Target, a DUF6318 domain-containing protein from Arthrobacter (possibly a single domain of it): MPKDASLKSQQGLEAFIPYWFETVSYAYETGDLEKIKSITSPECALCNAVFEDISSWTVEERWIVGGKLQVTKIEDRYVQTTSGGYAPYIFFSQEPLSYYSSGSLEGESDGIAEPTLWIPEVHYRAGAWHMVDLARPEGAKE

Starting design, an antibody Fv: VH: EVQLEQSGAELMKPGASVKISCKATGYSSTNSLIEWIKQRPGHSLEWIGEIFPKRGVVYYNEKVKGKVTFTADASSNTAYMQLSSLTSEDSAVYYCARGKDGYTYWGQGTTLTVSS VL: DIELTQSPATLSVTPGDSVSLSCRASQSVSNYLHWYQQKSHESPRLLIKYAKTLASGIPSRFSGSGSGTDFTLSINSVETEDFGVYFCQQRYSIPSTFGGGTKLDIK

In silico complex, binder last:
């Protein structure tokens, strides 16, 4: 974890965000959820769905290839939310995912090719930042 | 089907304040960015700012800082824009719009006329 | 603030003509550039999102191209319903900004 990511400041928050996404990428690559769960609130429904996807697939002789997440932009004014956290605007992309079982390709997902806007809820608790919610604002139906 | 319904036209005196509403119907969600746009006659569109009710955060164009206040009421699925200290430069059509990628849904517009 | 310069300001054409409308940004906006159409006495309508992607329900005679600072909206074989004003918008950086518009008028 970057040293700055532990700071209770805008700098710390903006260092934490890329680290959180790198840690999700590690979880996809390895199936190991220990670290990502330690920096994510159990309240984060989207996060829990991702963790369940990883954990339910990566048992026995199954694994996931790809899915690497990359933060391409953060626009942040360090403004508190109504729940006392922070909600930086983030843009990230995700490589396509391939789901394997015993060497056979069993499924695929396109990932997120074009970075789009996401607005998380991030809280500083017990000396560390935690992802509390990750949401893509609803746009128009297209 | 999402619809954005704005409050009706306003005729106001200089120095007054006005509050314009934007109610989403046909779909109830606090997970939407609500955008506010100004268009004076014969002019282009001007982004005033946005509110994300799910987080309770607002962003204003610096050009309107101190003039404009955004609020939202989740129980009524309605967003509000208040303009204060009105001048003739505030006479315009004001739109609310919904979107993060592009604005697919627009309100019908609220015409504000500021005259003595 | 990122300024968007649209040209031409007005374009007079006959139905059936093909046209291109320009939008130039004062600095790169990557592909975070959207196009809208506004007819008289109506709210704007989304045409193109992310420089190139047609919005739902938009006829295929509309297309978009470009990235970075230089963007084009093209209309292949203009129809009478296409007359109105066209705006580009960047949502790359706060504040979001719009171009000055191009009026597409009947000759």
């Amino acid at each position: 974890m970057p040293k700055d990511a532990s700071l209770k400041s805008q700098q710390g928050l903006e260092a934490f965000i890329p680290y959180w996404f790198e840690t999700v990428s590690y979880a996809y690559e390895t199936g190991d959820l220990e670290k990502i769960k330690s920096i994510t609130s159990p309240e984060c429904a989207l996060c829990n769905a991702v963790f369940e996807d990883i954990s339910s697939w990566t048992v026995e002789e199954r694994w996931i290839v790809g899915g690497k997440l990359q933060v391409t932009k953060i626009e942040d004014r360090y403004v508190q939310t109504t729940s006392g956290g922070y909600a930086p605007y983030i843009f990230f992309s995700q490589e396509p995912l391939s789901y394997y079982s015993s060497g056979s390709l069993e499924g695929e997902s396109d990932g997120i090719a074009e970075p789009t806007l996401w607005i998380p809820e991030v809280h500083y608790r017990a000396g560390a930042w935690h992802m509390v919610d990750l949401a893509r604002p609803e746009g128009a139906k297209e | 089907e999402v619809q954005l319904e704005q409050s009706g036209a306003e005729l106001m005196k200089p120095g007054a304040s006005v509050k314009i509403s934007c109610k989403a119907t046909g779909y109830s969600s606090t997970n939407s960015l609500i955008e506010w746009i100004k268009q004076r006659p014969g002019h282009s569109l001007e982004w005033i700012g946005e509110i994300f009710p799910k987080r309770g955060v607002v962003y204003y164009n610096e050009k309107v800082k101190g003039k404009v206040t955004f609020t939202a009421d989740a129980s009524s699925n309605t967003a509000y824009m208040q303009l204060s200290s009105l001048t003739s430069e505030d006479s315009a059509v004001y739109y609310c719009a919904r979107g993060k990628d592009g604005y697919t849904y627009w309100g019908q517009g609220t015409t504000l006329t500021v005259s003595s | 603030d990122i300024e968007l310069t649209q040209s031409p300001a007005t374009l007079s054409v006959t139905p059936g003509d093909s046209v291109s409308l320009s939008c130039r940004a004062s600095q790169s906006v990557s592909n975070y550039l959207h196009w809208y159409q506004q007819k008289s006495h109506e709210s704007p309508r989304l045409l193109i999102k992310y420089a190139k992607t047609l919005a739902s329900g938009i006829p295929s005679r509309f297309s978009g191209s470009g990235s970075g600072t230089d963007f084009t909206l093209s209309i292949n074989s203009v129809e009478t319903e296409d007359f109105g004003v066209y705006f580009c918008q960047q949502r790359y950086s706060i504040p979001s900004t719009f171009g000055g518009g191009t009026k597409l008028d009947i000759k």

The site is a patch of target strands, including Lys73, Glu75, Tyr89, Ile119, Glu121 and Asp133, bordered by loops around Thr81 and from Arg136 onward. At the start, the binder's CDR-H2 lies across the middle, CDR-H1 and CDR-H3 meet the Arg136 loop, and CDR-L3 runs beside Lys73 and Glu75. HC and LC mark the binder's heavy and light chains, each numbered sequentially, and residues without either label belong to the target. Every structure and change in binding described here is a model's prediction for that variant, not a measurement.

The first variant, HC D101Y in CDR-H3, leaves predicted binding about the same. HC Asp101 forms a salt bridge with Arg136, whereas the tyrosine packs against Thr116, and HC Lys100 loses touch with Pro137. Either the salt bridge is worth little or the new packing makes up for it. The starting design remains the running best.

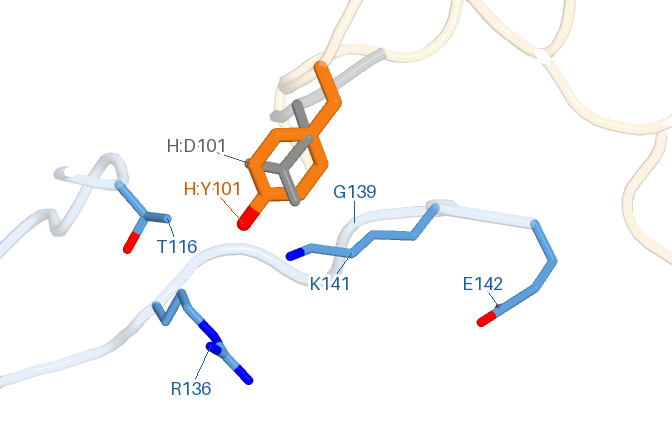
HC D101Y near target Thr116 and Arg136, with the old side chain in gray, the new one in orange and target residues in blue. In every panel, a dashed line is a polar contact in that particular model; the text goes by what most predictions agree on, which may be fewer bonds.

With HC R55Y in CDR-H2, predicted binding is stronger. The arginine lies against Thr81, Ala87, Ile119 and Pro120 and forms salt bridges with Glu121 and Asp133. Tyrosine keeps most of that packing and the backbone hydrogen bond with Thr82, reaches Ala135, and hydrogen-bonds to Asp133. HC Phe52 also gains contact with Ala135, and HC Ser32 bonds to Glu138. Despite the nearby acids, this spot seems better served by a broad ring with a polar tip than by a positive charge. This variant becomes the running best.

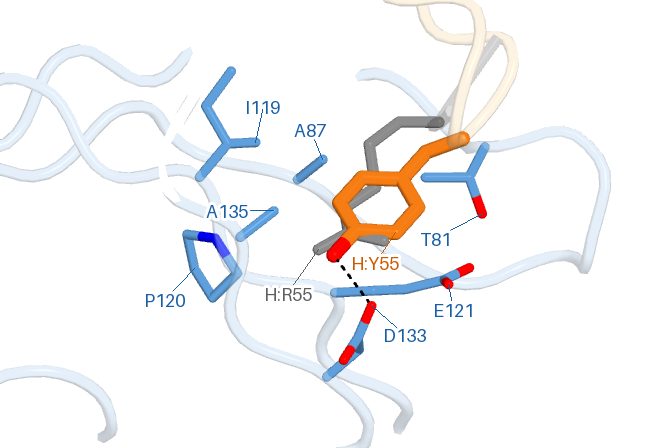
HC R55Y among target Thr81, Ile119, Pro120, Glu121, Asp133 and Ala135.

HC R98H, at the base of CDR-H3, makes no real difference to the calculation. The arginine's salt bridge with Glu138 gives way to simple packing by histidine, and HC Tyr27 and HC Ser29 lose their hydrogen bonds to the same glutamate. These polar contacts appear dispensable, perhaps because water can replace them on a loop. HC Arg98 stays.

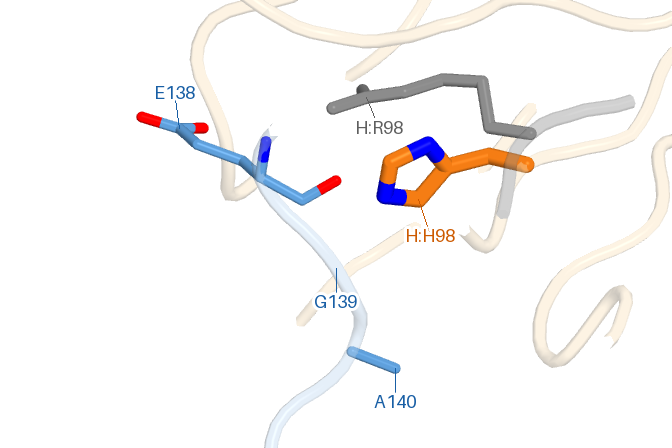
HC R98H beside target Glu138, Gly139 and Ala140.

HC Y55S is strongly disfavored by the calculation. Where tyrosine packs across the surface from Thr81 to Ala135 and bonds to Asp133, serine only grazes Thr81, Thr82, Ala87 and Glu121, and the binder shifts on the target. A hydroxyl on so short a side chain probably cannot stand in for one carried on a ring. The tyrosine is kept.

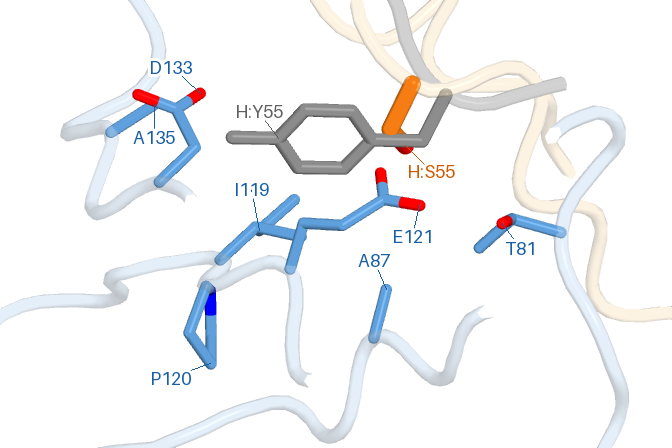
HC Y55S with target Thr81, Ile119, Glu121 and Asp133.

The CDR-H2 pair HC F52I and HC V57L ranks far lower. HC Phe52 covers Ile119, Ala135 and Pro137, but isoleucine leaves them for Tyr89. At HC position 57, leucine keeps valine's contact with Val79 and trades Ala87 for Thr81. HC Asn31 and HC Ser32 also lose hydrogen bonds to Glu138. Uncovering the nonpolar patch is a plausible cause, though the replacements are not tested separately. Neither is kept.

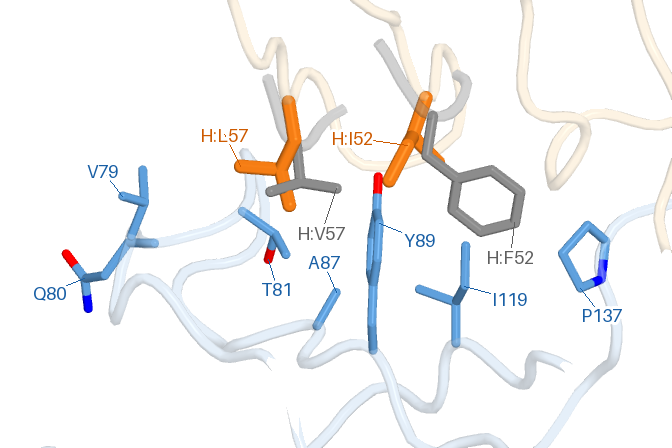
HC F52I and HC V57L with target Val79, Thr81, Tyr89, Ile119 and Pro137.

Combining HC T104D in CDR-H3 with LC I94M in CDR-L3 is expected to help. The aspartate packs on Ala140 just as the threonine does. LC Ile94 touches Glu75, Arg77 and Tyr89, while methionine keeps the Tyr89 contact and moves the backbone hydrogen bond from Arg77 to Glu75. Elsewhere, LC Tyr32 and LC Lys49 gain bonds to the backbone of Pro115 and Ala140, respectively. The light chain may settle more comfortably, but the contacts do not show which replacement is responsible. Both enter the running best.

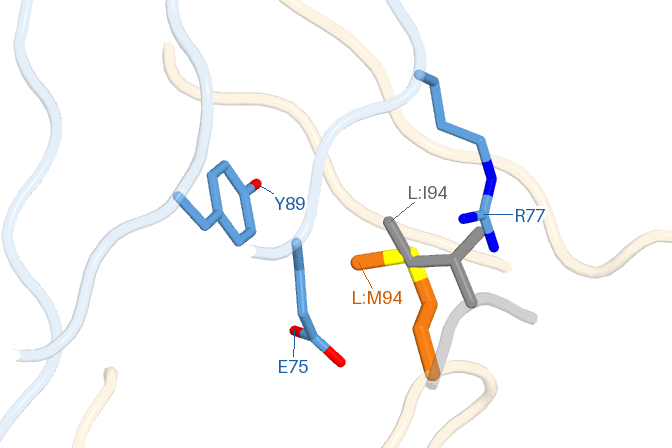
LC I94M beside target Glu75, Arg77 and Tyr89.

Predicted binding is much weaker with HC F52S and HC Y55R together. Serine makes no lasting contact in place of the phenylalanine's packing on Ile119, Ala135 and Pro137. Arginine recovers its salt bridges with Glu121 and Asp133, yet the binder shifts and HC Asn31 loses its bonds to the backbone of Arg136 and Glu138. Arginine has already ranked below tyrosine on its own, so the drop cannot be assigned to the serine alone. The running best keeps both rings.

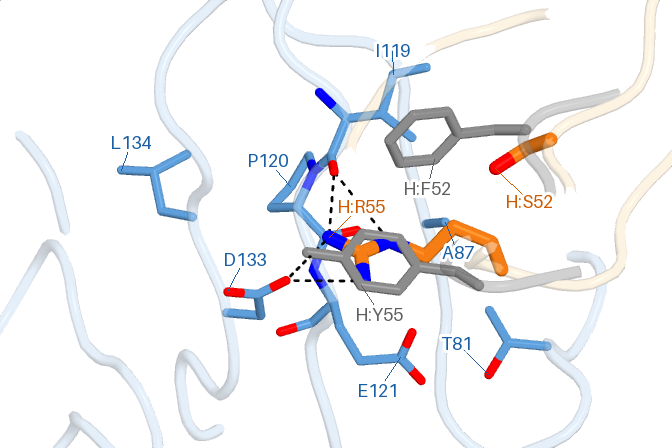
HC F52S and HC Y55R near target Ile119, Pro120, Glu121 and Asp133.

HC D101E ranks about level with the running best, in which HC Asp101 now rests on Gly139 and Ala140. The longer glutamate reaches the backbone of Leu117 with a hydrogen bond but also comes close to the like charge of Glu138, and these effects may cancel. Together with the earlier tyrosine result, this suggests a tolerant position. The aspartate stays.

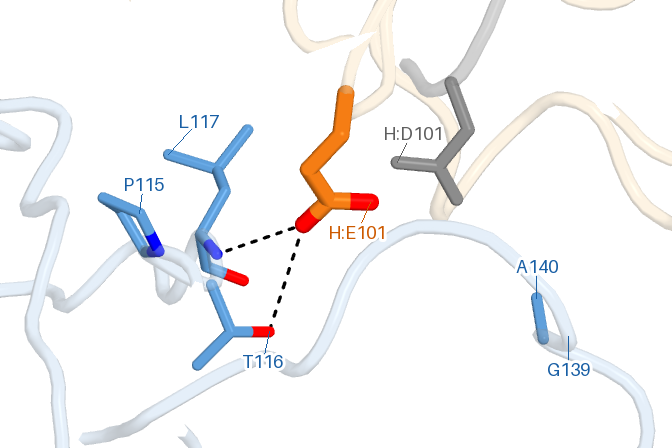
HC D101E with target Thr116, Leu117, Gly139 and Ala140.

HC L33Y in CDR-H1, paired with LC Y92H in CDR-L3, is expected to hurt considerably. HC Leu33 only brushes the target, and tyrosine there packs on Leu117 and Pro137, but HC Phe52 and HC Lys100 lose Pro137 as it does so. The histidine loses the backbone hydrogen bond that LC Tyr92 makes to Lys73 and scarcely meets that residue. The added bulk may displace useful neighbors, or the light chain's looser hold may be to blame. Neither replacement is carried forward.

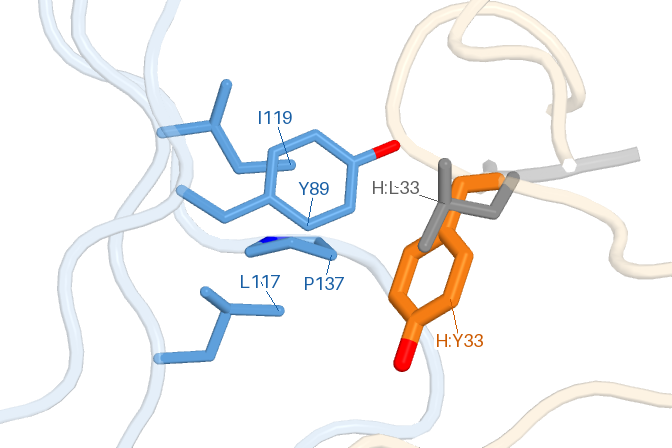
HC L33Y with target Tyr89, Leu117, Ile119 and Pro137.

The calculation heavily disfavors HC L33N with HC Y59I, and it cannot place this variant on the target with confidence. In the running best, HC Tyr59 of CDR-H2 packs on Arg77 and Tyr89 and bonds to the backbone of Glu75. Isoleucine has neither that ring nor its hydroxyl, and asparagine puts a polar group where HC Leu33 borders nonpolar residues. Either could matter, but there are no reliable new contacts to judge by. The pair is dropped.

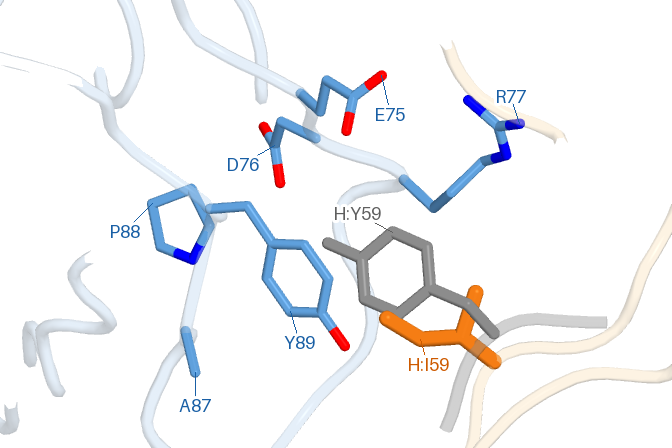
HC Y59I near target Glu75, Arg77 and Tyr89, with the variant laid onto the earlier design's pose.

For HC Y55M, predicted binding is much weaker. Methionine covers much of the same surface as tyrosine and keeps the backbone bond with Thr82, but it misses Ala135 and makes no hydrogen bond to Asp133. More distant contacts with Ala140 and Glu142 also disappear. Nonpolar bulk alone seems insufficient here, so the tyrosine remains.

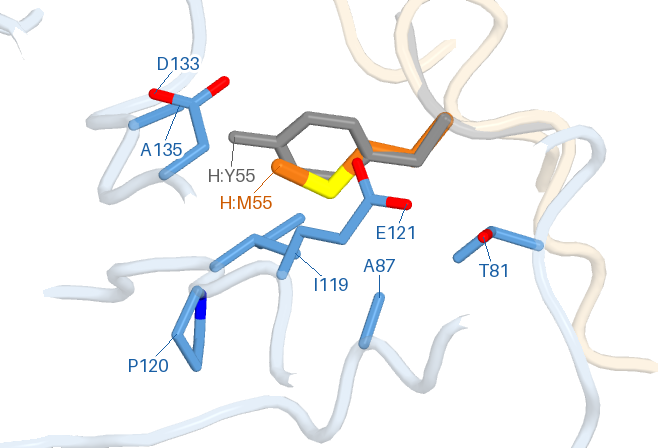
HC Y55M among target Thr81, Ala87, Ile119, Asp133 and Ala135.

LC A55P, in CDR-L2, has no appreciable effect on predicted binding. Alanine lies at the fringe of the interface, just reaching Lys141 and Glu142, and proline only skims Glu142. Little seems to depend on this contact with the target's tail, and the running best is unchanged.

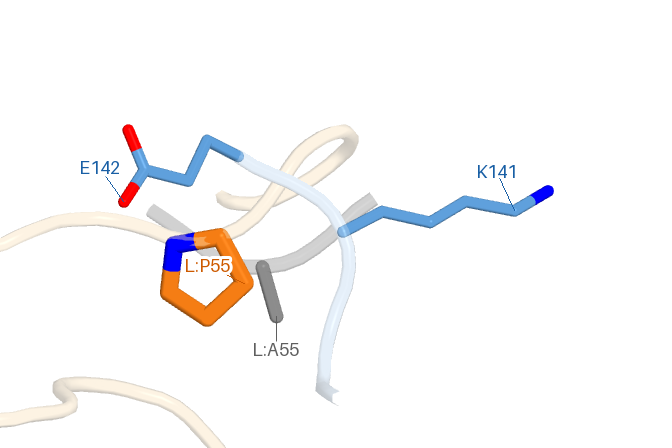
LC A55P beside target Lys141 and Glu142.

HC Y55S, now made on the running best that includes HC Asp104 and LC Met94, again ranks far lower. This time serine holds on to Thr81 and the backbone bond with Thr82, but the packing on Ile119, Pro120 and Ala135 and the bond to Asp133 are gone. The backbone contact apparently cannot make up for the missing side chain, and the replacement is set aside.

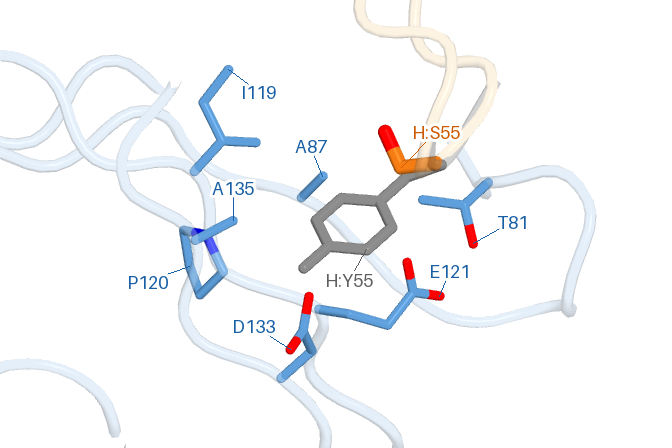
HC Y55S facing target Thr81, Ile119, Pro120, Asp133 and Ala135.

Predicted binding is weaker with LC Y92S. Serine makes the same backbone hydrogen bond to Lys73 as tyrosine, so the direct contact does not explain the result. LC Tyr32 loses its bond to the backbone of Pro115, and contacts with Ala140 fall away, which hints that the ring helps position its neighbors. LC Tyr92 is retained.

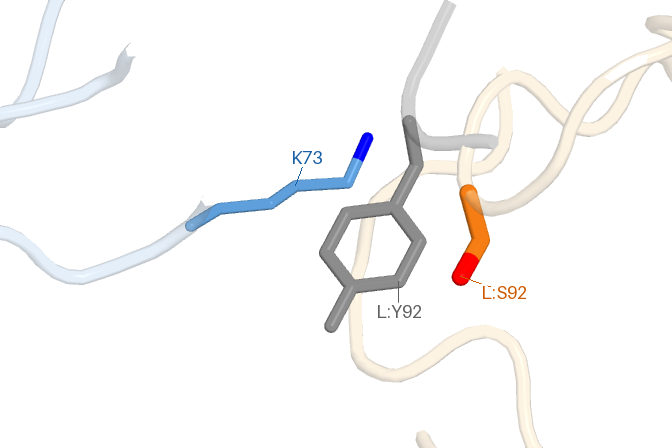
LC Y92S beside target Lys73.

HC K100G, in CDR-H3, is favored by the calculation. The lysine packs on Leu117 and the stretch from Pro137 to Gly139, but it brings a positive charge close to Arg136. Glycine removes that charge and makes only glancing contact with Phe91 and Leu117. HC Leu33 now packs on Tyr89 and HC Tyr27 on Glu138, although HC Glu50 loses its hydrogen bond to Tyr89 and nears Glu75. Relief of repulsion, or more freedom for the loop, may outweigh the lost packing. This variant becomes the running best.

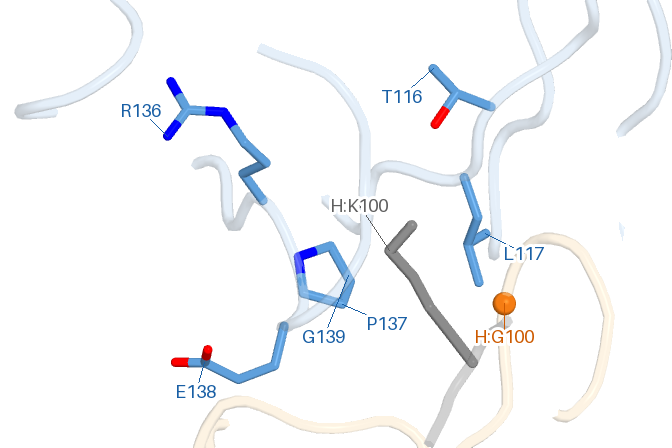
HC K100G with target Leu117, Arg136, Pro137 and Glu138.

The best design overall carries HC R55Y, HC K100G, HC T104D and LC I94M. Its predicted binding is much stronger than that of the starting design, and its interface is modelled with confidence.

Final design: VH: EVQLEQSGAELMKPGASVKISCKATGYSSTNSLIEWIKQRPGHSLEWIGEIFPKYGVVYYNEKVKGKVTFTADASSNTAYMQLSSLTSEDSAVYYCARGGDGYDYWGQGTTLTVSS VL: DIELTQSPATLSVTPGDSVSLSCRASQSVSNYLHWYQQKSHESPRLLIKYAKTLASGIPSRFSGSGSGTDFTLSINSVETEDFGVYFCQQRYSMPSTFGGGTKLDIK

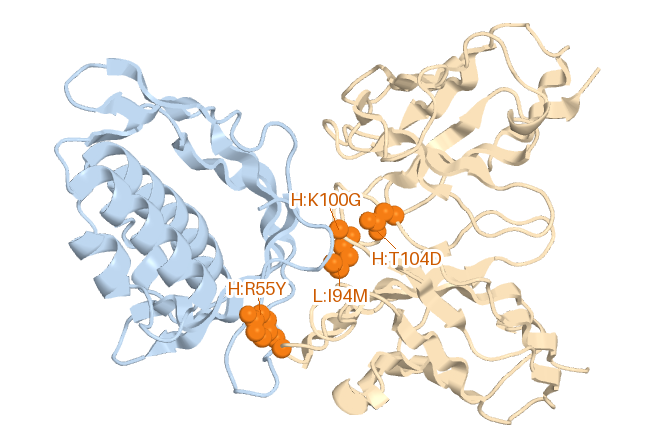
The final complex, with the target in pale blue, the binder in pale orange and side chains that differ from the start as orange spheres.

For this target, the predictions favor an aromatic CDR-H2 over the surface formed by Thr81, Ile119, Pro120, Ala135 and Pro137. The clearest preference is for tyrosine at HC position 55, where a ring can pack widely while its hydroxyl reaches Asp133. Arginine ranks lower there, and serine and methionine far lower. HC Phe52 on the same surface, HC Tyr59 against Arg77 and Tyr89, and HC Leu33 beside Tyr89 are best left in place, though the evidence for each comes only from paired replacements.

Along the Lys73 and Glu75 strand, the calculation prefers tyrosine to serine at LC position 92, and it favors LC Met94 together with HC Asp104, their separate shares unknown. Near Arg136, it prefers small, uncharged glycine to lysine at HC position 100. HC positions 98 and 101 and LC position 55 accept the replacements tried without predicted gain. The changes to avoid are stripping rings from the center of the site, placing a positive charge beside Arg136, and giving up ring packing for the sake of salt bridges.